# Mutational analysis of a minibinder against a Herpetosiphon XRE-family regulator

The starting design is a 65-residue helical minibinder set against a mostly helical surface of an XRE-family transcriptional regulator from Herpetosiphon, possibly one domain of that protein.

Target sequence: MQHAFAVVLKDLRVSLGISQEELGFKANYHRTYISQLERGLKIPTLTTVFELAHVLKITPAEFIERVQQAFEKALSEEWTR

Starting binder sequence: SDEDEEGLGGPDEVATIYSLASRAWDAYRRGDNDEFLRLARRLDRLPENALAYFVEVVSRKLRAQ

A model of the two together, with the target as the first chain:
């Protein structure tokens, strides 16, 4: 789950063209925390997810659906091995 | 902690997590931000991965439309 979240978070941030530092500033988180999330090293809290969705200009529903889709894709790829 | 071993992390605790996640999502949808934050903070204090349960609940609700 953390890796699925990490992929979606990075894609959204890069799509907006903002740095990890800028995202952290706008969401009131340290850049180190954003880096850890994008590396799959931390599990975000639900409040973090919703705050990031707001800053990333995406609804929580769409954010969560993308995370679920990324997770399902990762499971599918494990089956091919 | 030791309560997980004594409570066995049983069906009641899992049912509570799904119930909290469902209520938090419903509060969000109706614009009740105070209730959403209250429920989300309760979920975030649990030892379980609240994100995984929340994603599952929301995905089911969205796909049921």
């Amino acid at each position: 789950m953390q890796h699925a979240f990490a992929v979606v978070l990075k894609d959204l941030r890069v799509s907006l063209g903002i740095s990890q530092e800028e995202l952290g500033f706008k969401a009131n988180y340290h850049r180190t925390y954003i880096s850890q999330l994008e590396r799959g090293l931390k599990i975000p809290t639900l409040t973090t997810v919703f705050e990031l969705a707001h800053v990333l200009k995406i609804t929580p529903a769409e954010f969560i659906e993308r995370v679920q889709q990324a997770f399902e894709k990762a499971l599918s790829e494990e089956w091919t091995r | 902690s030791d309560e997980d071993e004594e409570g066995l992390g049983g069906p009641d605790e899992v049912a509570t997590i799904y119930s909290l996640a469902s209520r938090a999502w419903d509060a969000y949808r109706r614009g009740d931000n105070d209730e959403f934050l209250r429920l989300a903070r309760r979920l975030d204090r649990l030892p379980e991965n609240a994100l995984a349960y929340f994603v599952e609940v929301v995905s089911r609700k969205l796909r049921a439309q």

Binder helix 2 lays W25 against target A61 and Y28 against target F50 and P60. Helix 3 brings F36 to target F50, and L43 and D44 to target L46. Helix 4 runs across target M1, L46, I64 and Q68, and its R63 forms a salt bridge with target E72. Nothing here is measured: all structures and effects on binding are computed predictions.

## 1. D44→Y + F54→A + V55→L

The D44→Y + F54→A + V55→L design is predicted to be strongly detrimental relative to the start. Binder D44 hydrogen-bonds to the backbone of target L46 and T47, while binder F54 covers target L46, F50 and I64, and V55 meets target M1, I64 and Q68. The mutant cannot be placed reliably. Losing the carboxylate or the F54 ring could be costly, but the effects cannot be separated.

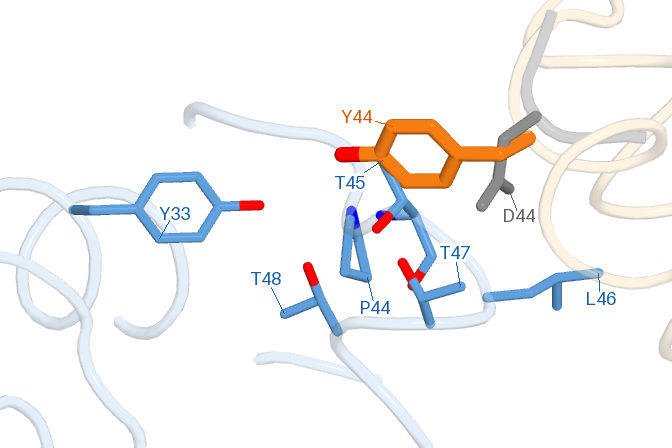
D44→Y is overlaid on the earlier pose near target T45, L46 and T47, with the old side chain gray, the new one orange and target residues blue. Dashes in these pictures mark polar contacts in a single prediction; some don't hold up in repeat predictions, and the text doesn't count them.

## 2. F36→E + A40→G + L62→M

With F36→E + A40→G + L62→M, the target is expected to find the binder a much looser partner. In the start, binder F36 rests on target F50, A40 grazes target L46 and T47, and L62 grazes target A61 and E65. The new contacts are uncertain. Glutamate puts charge in a nonpolar site and glycine tends to destabilize helices, so either may contribute.

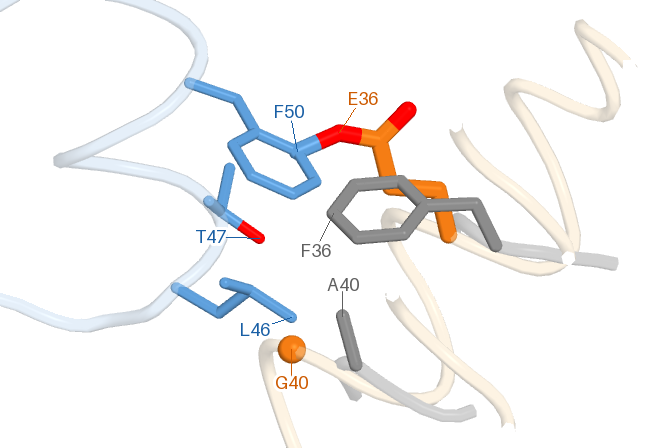
A40→G and F36→E are shown with target L46, T47 and F50.

## 3. Y28→R

For Y28→R, predicted binding moves downward. The helix 2 tyrosine lies against target F50 and P60, and no dependable arrangement emerges for arginine. A flexible, charged side chain is probably a poor substitute for a flat surface against these rings.

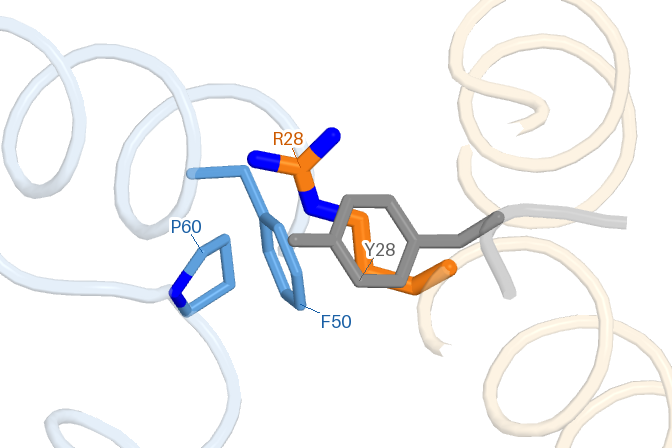
Y28→R is shown with target F50 and P60.

## 4. L37→Y + L51→R + V55→A

Modelling rates L37→Y + L51→R + V55→A as highly detrimental. Binder L37 only brushes target T47, but L51 on helix 4 sits among target M1, F5 and P44. Arginine would bring charge into that hydrophobic patch, and alanine would shorten the reach of binder position 55 toward target I64. Both explanations are tentative because the mutant's placement is unresolved.

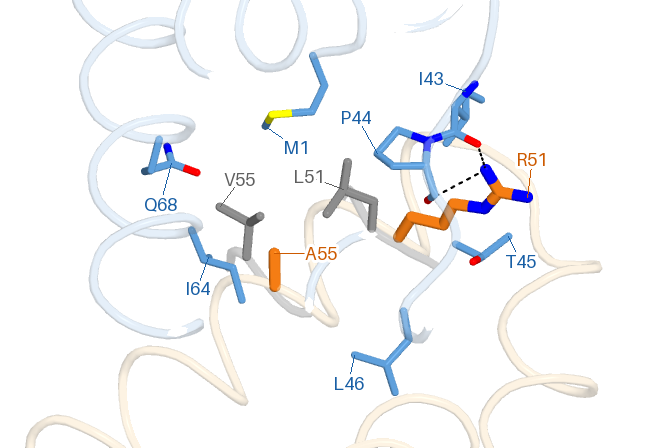
L51→R and V55→A are shown with target M1, I43, P44, I64 and Q68.

## 5. F36→Y

Building in F36→Y is predicted to give the target a looser partner. The mutation adds only a hydroxyl to the helix 3 ring that meets target F50, yet the complex is no longer modelled with confidence. The site may lack room or a hydrogen-bond partner for a polar tip.

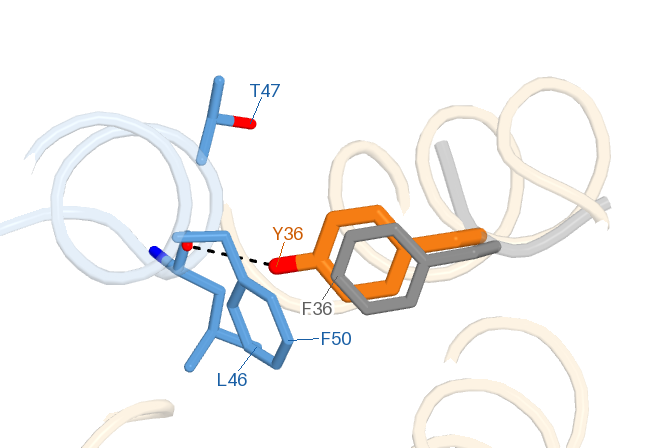
F36→Y is shown with target L46, T47 and F50.

## 6. W25→I

W25→I sends computed binding sharply downward. The helix 2 tryptophan contacts target A61, and isoleucine's contacts cannot be assigned. That modest contact hardly explains so large a loss, although the broad indole may also support neighbouring binder side chains.

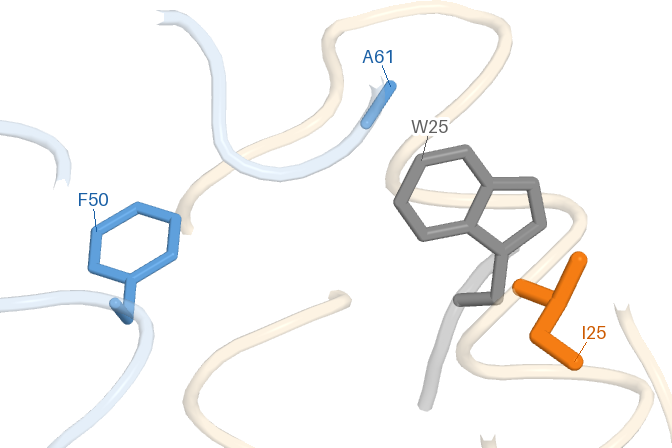
W25→I is shown with target F50 and A61.

## 7. L37→Q + V55→I + V58→F

The prediction for L37→Q + V55→I + V58→F is detrimental. Binder L37 is peripheral, whereas both helix 4 valines touch target I64. Enlarging them could crowd this surface, but the mutant has no trustworthy binding geometry and no mutation can be singled out.

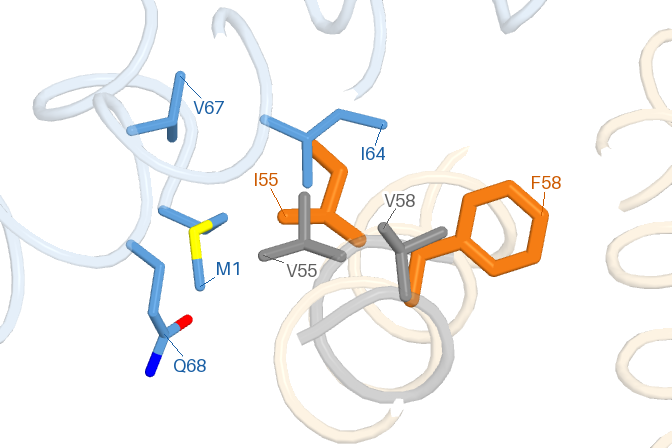
V55→I and V58→F are shown with target M1, I64, V67 and Q68.

## 8. F54→Y + V55→N + V58→Y

If the binder carries F54→Y + V55→N + V58→Y, the target is expected to hold it far more loosely. The original residues form a nonpolar cluster around target I64, and each replacement adds a polar group that may be costly to bury. How the mutant sits is unclear. The starting design remains the current lead.

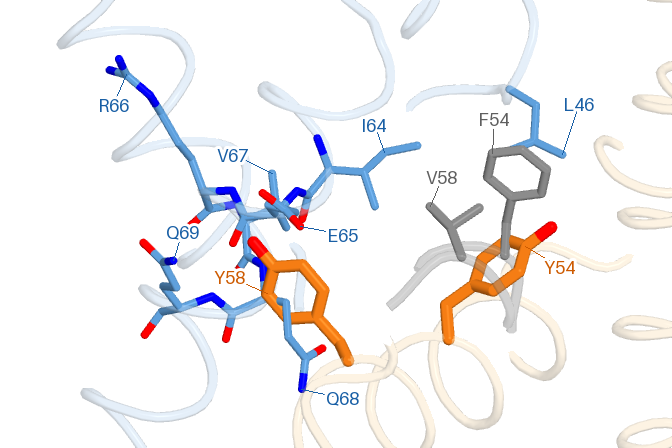
F54→Y and V58→Y are overlaid on the earlier pose near target L46, I64, E65 and Q68.

## 9. A40→I

With A40→I, predicted binding moves sharply upward. Alanine on helix 3 scarcely reaches target L46 and T47, whereas isoleucine settles against both, probably filling spare space with nonpolar surface. Elsewhere, binder W25 gains contact with target P60, V55 reaches target V67, and S59 hydrogen-bonds to target E65. This design becomes the current lead, and A40→I is carried forward.

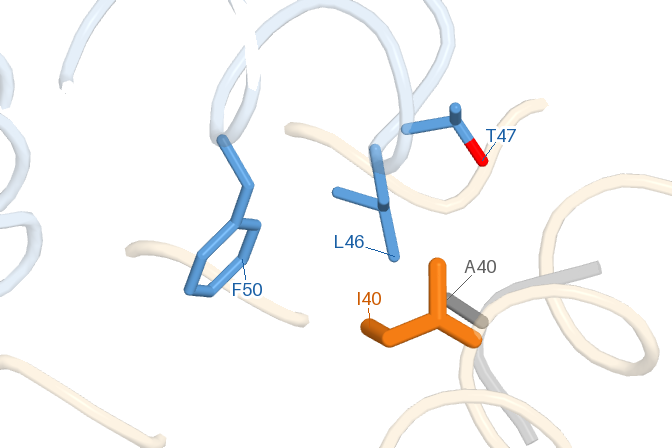
A40→I is shown with target L46, T47 and F50.

## 10. L51→F

L51→F is computed to be essentially inconsequential. In the current lead, binder L51 touches target M1, I43 and P44. Phenylalanine keeps these contacts and extends to target F5 and V49. The patch appears to accept a larger hydrophobic residue without clear benefit, and the mutation is not kept here.

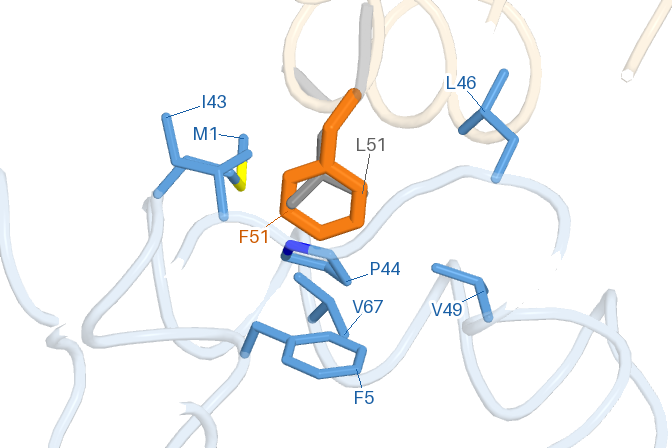
L51→F is shown with target M1, F5, I43, P44 and V49.

## 11. F36→L

Introducing F36→L is predicted to make the binder a much looser partner. Leucine still meets target F50, which binder I40 now also touches. However, binder W25 loses target F50, L51 loses target I43, and S59 loses its hydrogen bond to target E65. Since tyrosine also fares poorly here, the site seems to need both the shape and the nonpolar character of phenylalanine.

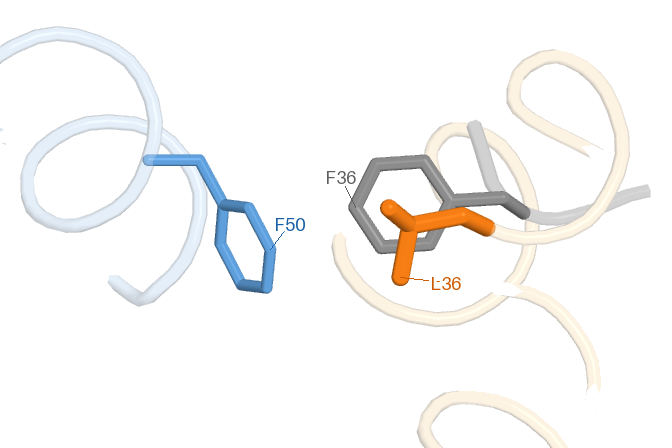
F36→L is shown with target F50.

## 12. S59→V

For S59→V, modelled binding shows no clear movement. Valine on helix 4 keeps serine's contact with target Q68 but cannot hydrogen-bond to target E65, and binder V55 slips away from target V67. The hydrogen bond thus appears dispensable, perhaps because water competes for it. The current lead is unchanged.

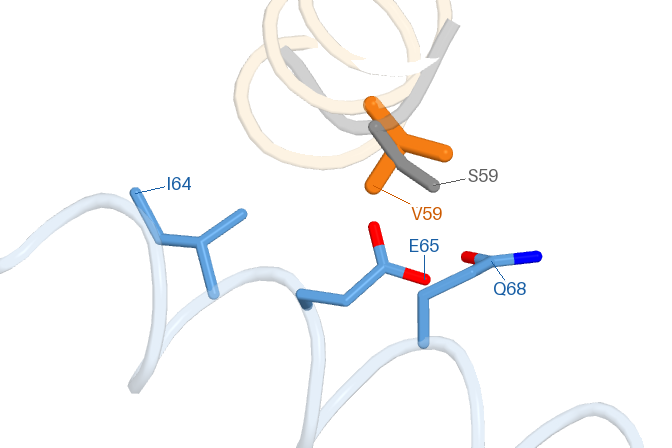
S59→V is shown with target I64, E65 and Q68.

## 13. N49→S + L51→F + S59→V

The N49→S + L51→F + S59→V design is predicted to be beneficial. Binder S49, in the loop before helix 4, touches target I43 as asparagine does. Binder F51 again adds target F5 and V49, and V59 retains target Q68 without the bond to target E65. Binder V55 loses target V67 and Q68.

L51→F and S59→V are each about neutral alone, so the gain may come from N49→S or from the combination; the contacts do not settle this. All three join A40→I in the current lead.

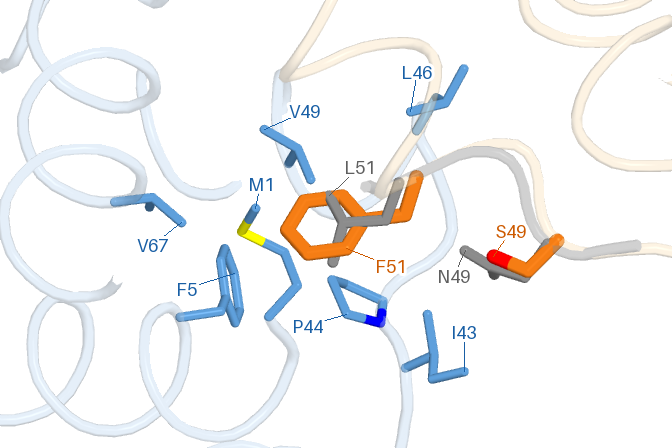
L51→F and N49→S are shown with target M1, F5, I43, P44 and V49.

## 14. P47→E

With P47→E in place, the target is expected to find a looser partner. Neither residue at this binder loop position makes lasting contact with the target. Elsewhere, binder F51 gains target V67 while I40 loses target T47. The effect is presumably indirect, with proline's rigidity helping to shape the loop between helices 3 and 4.

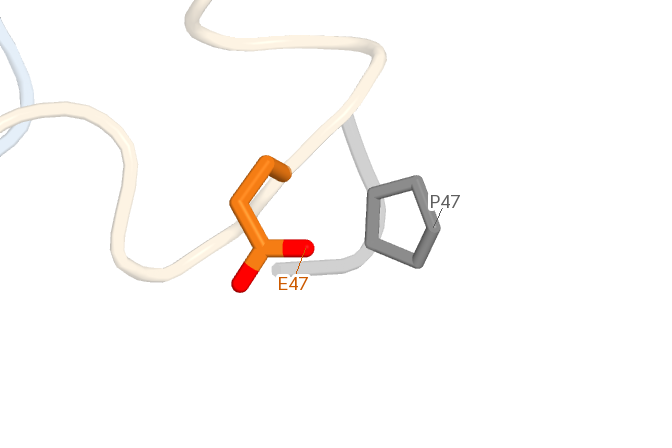
P47→E is shown with the old binder overlaid on the new pose and no target residue close enough to draw.

## 15. A50→G + F51→M + L62→P

A50→G + F51→M + L62→P drives predicted binding steeply downward. All three lie on helix 4, where A50 skims target L46, F51 fills the patch around target F5 and P44, and L62 meets target A61. The mutant's contacts cannot be established. Glycine and proline could weaken the helix and methionine gives up the ring, but their shares of the loss are unknown.

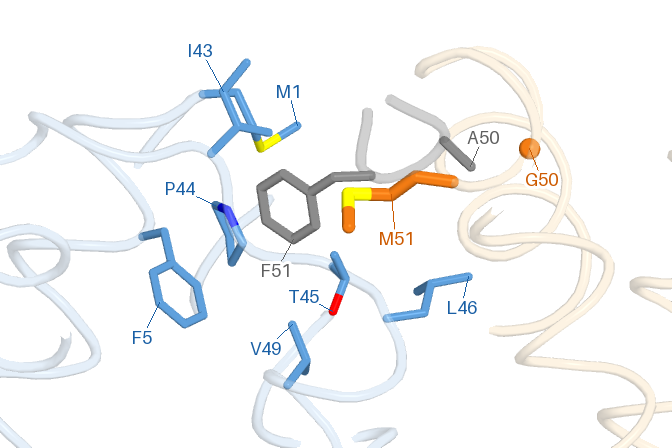
F51→M and A50→G are shown with target M1, F5, P44, L46 and V49.

## 16. D44→N + A52→V + F54→Y

The computed verdict on D44→N + A52→V + F54→Y is strongly detrimental. In the current lead, binder D44 hydrogen-bonds to the backbone of target L46 and T47 and to the T47 side chain. A carboxylate suits such a site at the start of a helix, and neutral asparagine may serve less well. However, binder A52, at the fringe near target M1, and the central F54 also change, and no reliable complex is available to distinguish the causes.

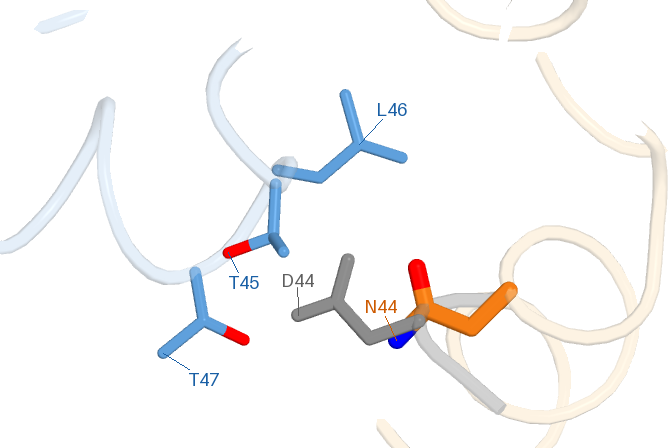
D44→N is shown with target T45, L46 and T47.

## 17. E6→P

Adding E6→P is predicted to leave the target with an essentially unchanged partner. Neither glutamate nor proline at this helix 1 position engages the target steadily, which probably explains the tolerance. Binder I40 loses contact with target T47 at no evident cost. The mutation is not carried forward.

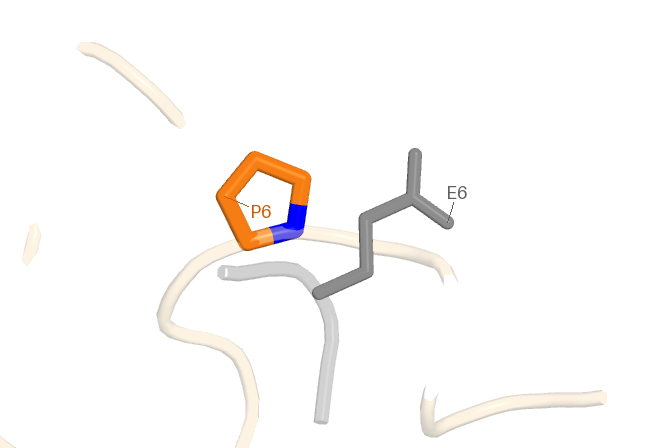
E6→P is shown with no target residue near enough to draw.

## 18. F54→Y

For F54→Y alone, predicted binding falls sharply. Tyrosine meets target L46, F50 and I64 just as phenylalanine does, while binder E48 gains target I43 and W25 loses target F50. The likely cost is burying a hydroxyl among nonpolar side chains. This mutation could account for much of the loss in designs 8 and 16, so those say little about their other mutations.

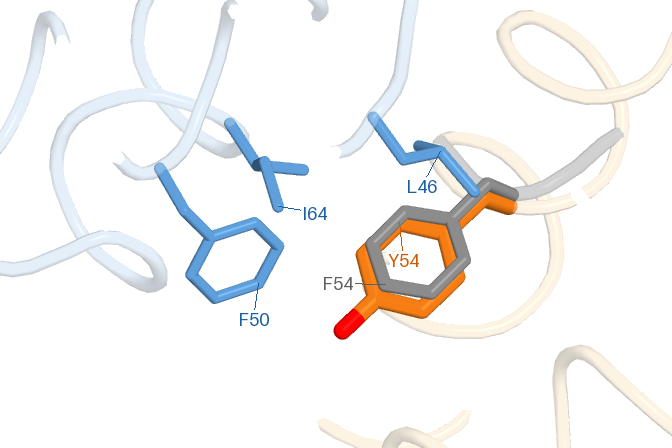
F54→Y is shown with target L46, F50 and I64.

## The best design and what the predictions favor

Design 13 is the best overall, carrying A40→I + N49→S + L51→F + S59→V. It is predicted to bind far better than the start, and its interface is modelled with confidence.

Final binder sequence: SDEDEEGLGGPDEVATIYSLASRAWDAYRRGDNDEFLRLIRRLDRLPESAFAYFVEVVVRKLRAQ

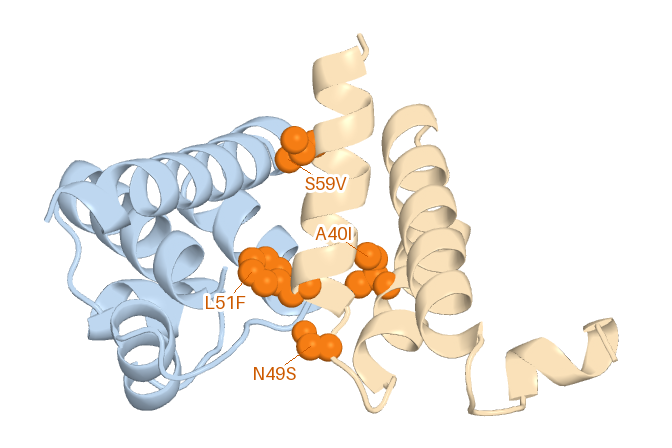
The final complex shows the target in pale blue and the binder in pale orange, with side chains that differ from the start as orange spheres.

The predictions favor close nonpolar coverage of target L46, F50 and I64. Phenylalanine is preferred at binder positions 36 and 54, and isoleucine at position 40, against target L46 and T47, gives the clearest gain. The aromatic binder residues W25 and Y28 suit the surface around target F50, P60 and A61. Binder position 51 accepts leucine or phenylalanine, and position 59 serine or valine. Binder P47 appears worth keeping for loop shape. The hydrogen-bonding D44 and compact V55 and V58 also stay in the binder, although they are changed only alongside other mutations.

The predictions disfavor hydroxyls on binder rings 36 and 54, and the replacement of rings by isoleucine at 25, arginine at 28 or leucine at 36. Less directly, the combined mutations argue against charge in the hydrophobic patches and against glycine or proline within the helices that face the target.